Scientist: The target is the SirA protein from Alphaproteobacteria: MFQNFTSDFFIDITDDVCPMTFVKTKLLIEKMKSGQIIEIRLCGREPLDNVPRNLKEHGHELLCLERERGSLMPYGVHRLVVKKN

The starting minibinder is: NNHLNKKQYDIAREAEVLIEAIIDQLARAGAPDLKRIFREMLRELKKDPLGSARKLRKKAEKYLKVARKRGLPSVEKGIRQLIKVLKELEAQQ

Folding the sequences together gives this model.
Amino acid sequence: MFQNFTSDFFIDITDDVCPMTFVKTKLLIEKMKSGQIIEIRLCGREPLDNVPRNLKEHGHELLCLERERGSLMPYGVHRLVVKKN
Amino acid sequence: NNHLNKKQYDIAREAEVLIEAIIDQLARAGAPDLKRIFREMLRELKKDPLGSARKLRKKAEKYLKVARKRGLPSVEKGIRQLIKVLKELEAQQ
Repeated sequence: MFQNFTSDFFIDITDDVCPMTFVKTKLLIEKMKSGQIIEIRLCGREPLDNVPRNLKEHGHELLCLERERGSLMPYGVHRLVVKKN
Repeated sequence: NNHLNKKQYDIAREAEVLIEAIIDQLARAGAPDLKRIFREMLRELKKDPLGSARKLRKKAEKYLKVARKRGLPSVEKGIRQLIKVLKELEAQQ
């Protein structure tokens, strides 16, 4: 059962490779206001490690990281929800 | 001063964030000498994005080879993307 967050912004980076996965995400978060929420659709071993870690290191709050419903692969599509601090 | 139109600003900002990501990769790799070089490149880009784009692209091409020789594939990928973005910025002049 997926957690239900009301997100203010959404980005799909499943077609991107690091470091562009983080670069695109950071650029969008810069346009957000403090307290707003972004949902990020991502996949792959490297992005699943790097994007959540780098966003936490930049001071944002990780609310949720969960495999997308119907995904069978451990590094398949995930849903990452982050609150801008 | 850096009076950029929207397209120029967006490309320059993309380059800045990309250099920041490369700096983070270099810090994790324990390469403080390269980290300092990319910090200098970031300062030059912020000071004069259009005027520095060609010089920074050539410098990035130099350090692509250095990253390859040191076996830093994540840094190498980042620098390849930086070169592409800096070429786009050069084309805005």

Colleague: Every structure and binding outcome here is a computed estimate, not a measurement.

Scientist: Is the binder edit E14->V predicted to raise binding?

Colleague: It is, by a wide margin. The glutamate on helix 1 rests against target L27, while valine reaches both L27 and M20. Binder Q81 also gains hydrogen bonds to the backbone of target C18 and M20. A nonpolar side chain probably suits this greasy patch. This becomes the best design so far.

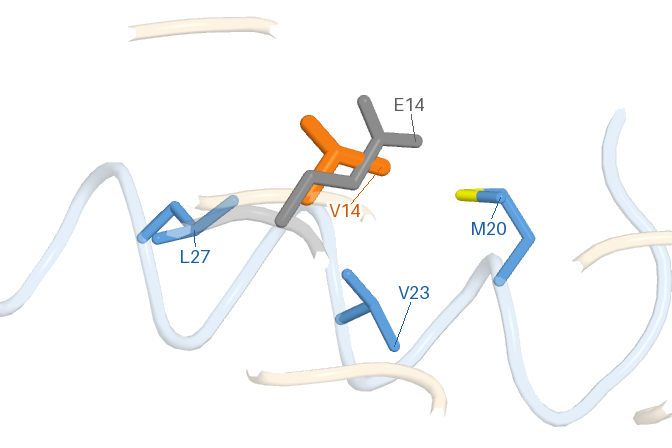
E14->V beside target M20, V23 and L27, with the old side chain gray, the new one orange and target residues blue. Here and below, any dashes link polar atoms that lie close in one sampled model; some don't hold up in repeat predictions, and the text doesn't count them.

Scientist: Building on that, characterise the outcome of V14->E, R28->E and Q81->V together.

Colleague: Severely impaired binding is predicted. The variant has no reliable placement on the target, so its contacts can't be read. It gives up the binder's V14 packing and Q81 hydrogen bonds, but no single edit can be blamed.

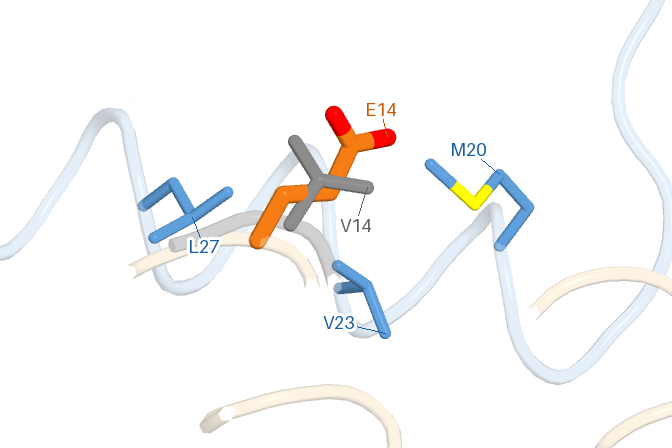
V14->E beside target M20, V23 and L27.

Scientist: Could R28->L weaken the interaction?

Colleague: Yes, it is expected to weaken it greatly. The arginine on helix 1 sits near target R53, another positive charge, so removing it might seem helpful. But leucine finds no lasting contact here, and binder Q81 loses its hydrogen bond to target C18, which may account for the cost.

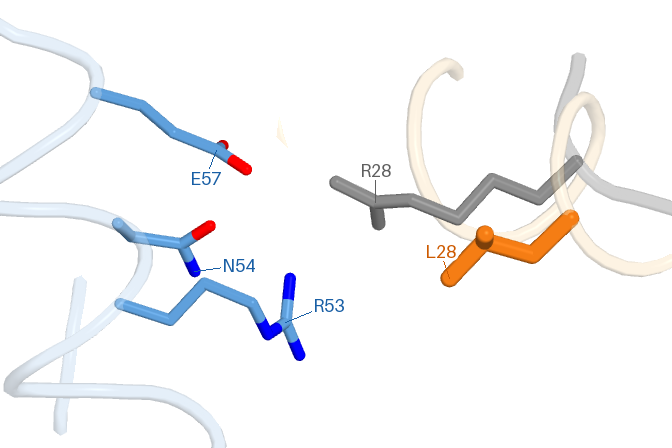
R28->L near target R53, N54 and E57.

Scientist: Say whether A21->F raises binding.

Colleague: It doesn't; predicted binding is about flat. Alanine on helix 1 touches target P19, and the ring adds target F22. Binder D24 gains a salt bridge to target R53, and binder Q25 a hydrogen bond to target N50, while binder R13 leaves target L27. The new contacts bring no clear net benefit, so the edit isn't kept.

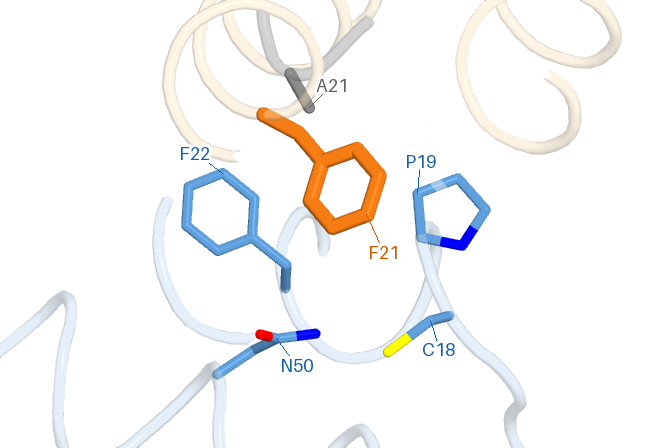
A21->F among target C18, P19, F22 and N50.

Scientist: How would you characterise L18->T?

Colleague: Modelled binding is impaired. Leucine on helix 1 lies against target P19, M20 and V23, whereas the smaller, more polar threonine only grazes V23. Binder V14 also loses target M20. Probably nothing in this variant makes up for the missing nonpolar contact.

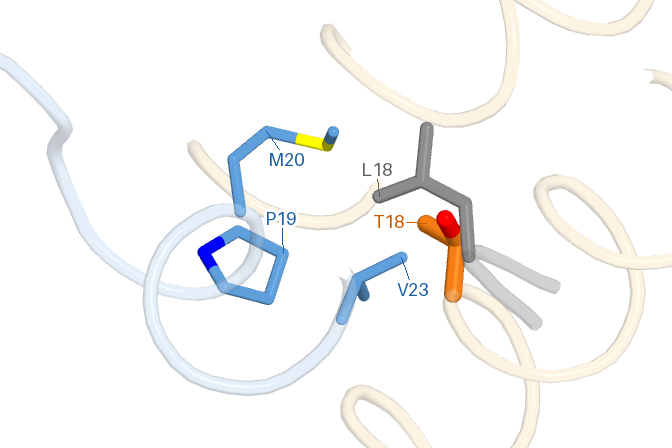
L18->T beside target P19, M20 and V23.

Scientist: Could V14->E, L18->I and Q81->M together weaken the interaction?

Colleague: Yes, the predicted loss is large. Glutamate only brushes target M20 and V23, and isoleucine keeps just V23 of leucine's partners. Methionine, on helix 4, still meets target P19 and M20 but cannot reproduce glutamine's hydrogen bonds. Any of these changes could contribute.

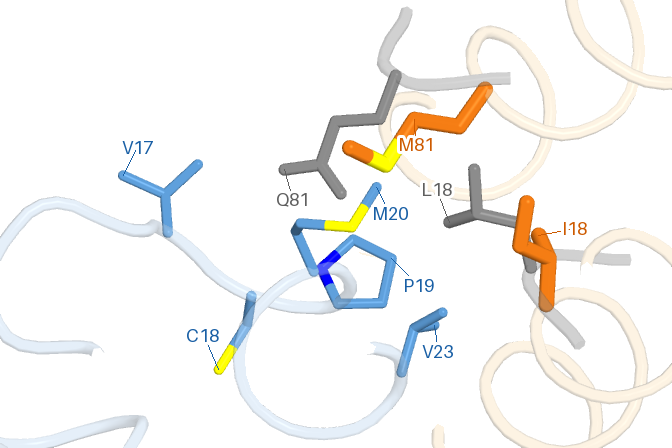
Q81->M and L18->I with target V17, C18, P19, M20 and V23.

Scientist: Does Q81->S alone raise binding?

Colleague: No, it sharply lowers predicted binding. Glutamine hydrogen-bonds to the backbone of target V17, C18 and M20 and nestles against P19 and M20. Serine is polar too, but holds no stable contact, presumably because it is too short to reach.

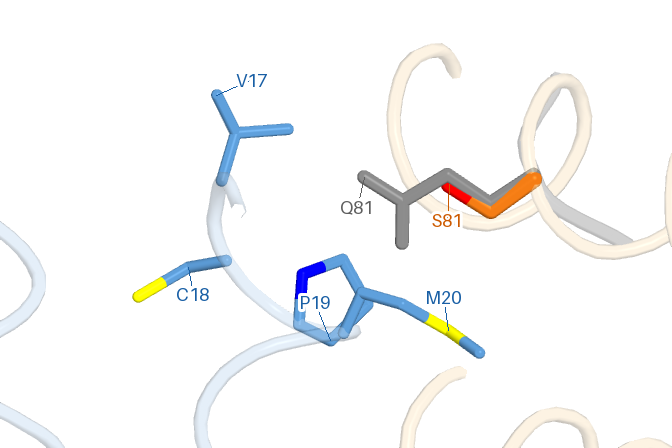
Q81->S near target V17, C18, P19 and M20.

Scientist: Characterise the outcome of V85->M.

Colleague: Computed binding is heavily impaired. Valine on helix 4 just skims target M20, and methionine makes no consistent contact. Binder Q81, a helical turn away, loses its hydrogen bonds to target C18 and M20, so the longer side chain may be disturbing its neighbour.

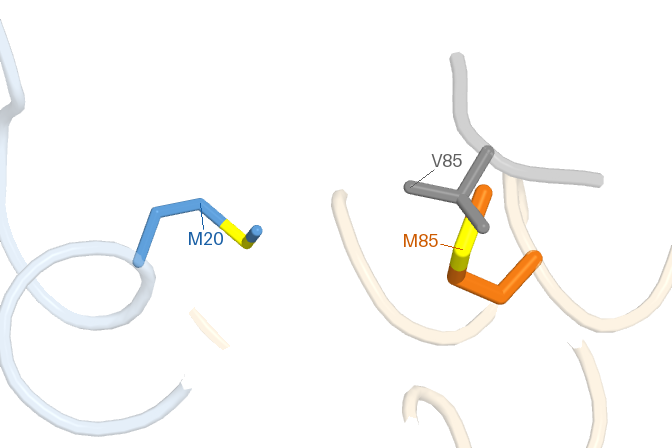
V85->M near target M20.

Scientist: Might Q81->K weaken the interaction?

Colleague: Yes, a steep drop is expected. Lysine is long enough to touch target M20, but the backbone hydrogen bonds and the contact with target P19 disappear. Length alone seems insufficient: glutamine's amide can both donate and accept hydrogen bonds, whereas lysine's charged tip only donates.

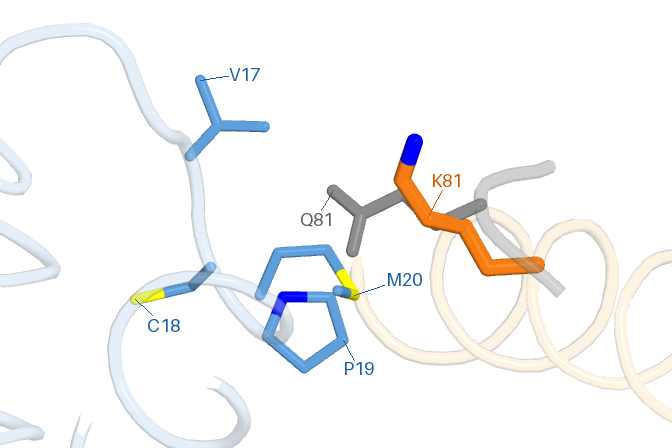
Q81->K near target V17, C18, P19 and M20.

Scientist: Say whether V17->F, A21->L and G78->F together raise binding.

Colleague: They don't; they lower it in the prediction. Binder F17 meets the same target V23, K26 and L27 as valine did, and position 21 trades target P19 for F22. On helix 4, F78 covers target C18 and P19, where glycine scarcely reached P19. The contacts don't explain the decline or single out an edit.

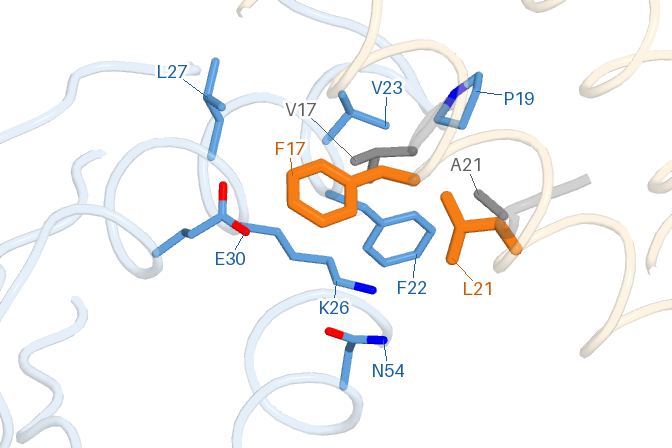
V17->F and A21->L with target P19, F22, V23, K26 and L27.

Scientist: What is the binding outcome of V14->F, R28->E and Q81->W?

Colleague: Greatly impaired, as modelled. Binder F14 adds target V23, and binder E28 turns a like-charge pairing with target R53 into a salt bridge. However, tryptophan touches only target M20, without the backbone hydrogen bonds, and binder K77 loses its salt bridge to target E46. Those losses may outweigh the gains.

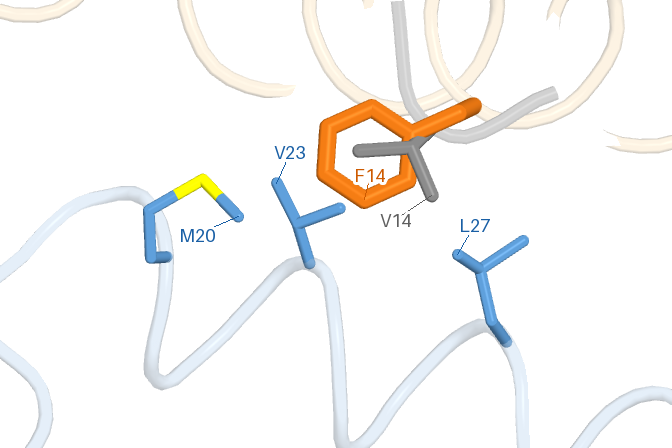
V14->F beside target M20, V23 and L27.

Scientist: Could V14->E, L18->T and A21->F together weaken the interaction?

Colleague: Unlikely; they are predicted to strengthen it. Binder E14 keeps only target L27, and binder T18 hardly reaches target V23, but the new ring spans target C18, P19 and F22. Binder V17 gains target F22, and binder D24 pairs with target R53.

Separately, glutamate at 14 and threonine at 18 fared worse, and phenylalanine at 21 was neutral, so the edits appear to depend on each other. Perhaps looser packing at 14 and 18 lets the ring settle differently. All three carry forward in the best design so far.

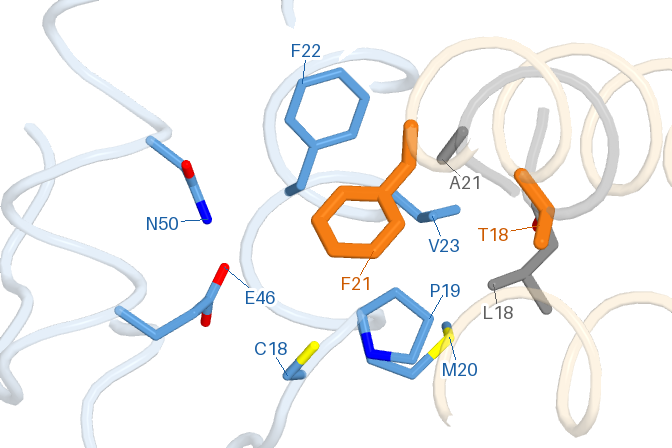
A21->F and L18->T with target C18, P19, M20, F22 and V23.

Scientist: From there, do V17->S, Q25->L and Q81->V raise binding?

Colleague: No, predicted binding falls a long way, and no trustworthy bound arrangement emerges. Beforehand, binder V17 sits against target F22, V23, K26 and L27, binder Q25 hydrogen-bonds to target N50, and binder Q81 rests on target P19 and M20. Each edit switches polarity at a contact, but their effects can't be separated.

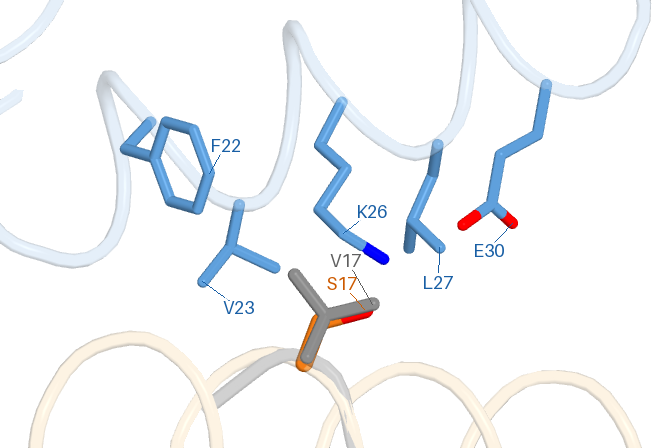
V17->S beside target F22, V23, K26 and L27.

Scientist: Characterise the outcome of V17->I.

Colleague: Impaired binding is expected. Isoleucine keeps all of valine's partners, while binder E14 loses target L27 and binder K77 regains its salt bridge to target E46. The contacts give no clear cause, though the site may be too snug for anything larger than valine.

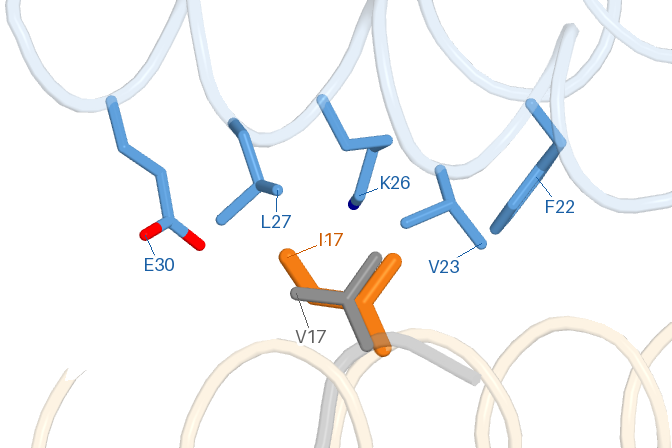
V17->I beside target F22, V23, K26 and L27.

Scientist: Could K77->N weaken the interaction?

Colleague: Yes, it is predicted to. Lysine on helix 4 leans on target C18, while asparagine only grazes C18 and P19. Lysine's long hydrocarbon stem probably supplies packing that the shorter side chain cannot.

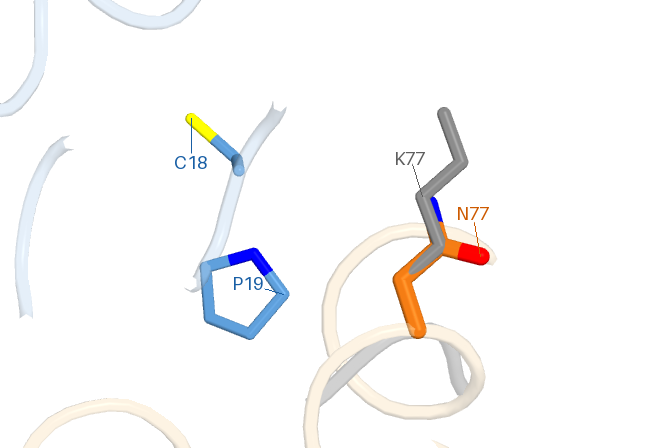
K77->N near target C18 and P19.

Scientist: Say whether R28->L raises binding in the best design so far.

Colleague: It does, according to the prediction, and the edit is kept. Here arginine forms a salt bridge with target D49 but also presses against the like-charged target R53. Leucine keeps the R53 packing without the charge, and binder D24 gains a hydrogen bond to target N54. Earlier, leucine found no partner, so removing the repulsion seems to pay when the replacement can pack.

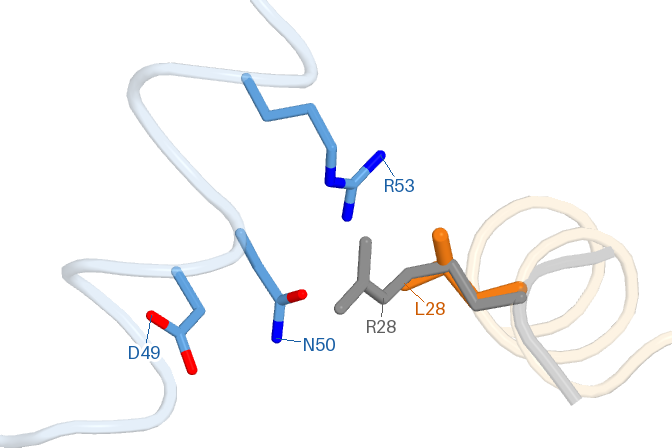
R28->L near target D49, N50 and R53.

Scientist: Which design is best overall?

Colleague: The one differing from the start by L18->T, A21->F and R28->L. It is predicted to bind far better than the start, with a confidently modelled interface: NNHLNKKQYDIAREAEVTIEFIIDQLALAGAPDLKRIFREMLRELKKDPLGSARKLRKKAEKYLKVARKRGLPSVEKGIRQLIKVLKELEAQQ

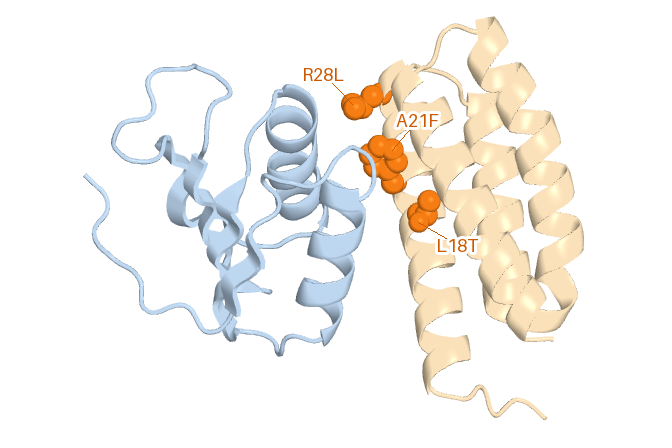
The whole final complex, with the target pale blue, the binder pale orange and side chains that differ from the start as orange spheres.

Scientist: So what does this target want from a binder?

Colleague: The predictions favor a nonpolar centre on helix 1: a compact valine at 17 against target V23, K26 and L27, and phenylalanine at 21 over target C18, P19 and F22, accompanied by binder E14 and T18. In that setting, leucine at 28 suits target R53. Polar contacts surround this centre, with binder R13 reaching target E30, binder D24 reaching target R53 and N54, and binder Q25 reaching target N50.

On helix 4, they favor glutamine at 81 against target P19 and M20, a long lysine at 77 beside target C18 and E46, and serine at 74 hydrogen-bonding to that same glutamate. They argue against replacing binder Q81, shortening position 77, or enlarging 17 or 85. At binder positions 14, 18, 21 and 28, the preferred side chain appears to depend on its neighbours, so those are best judged in combination.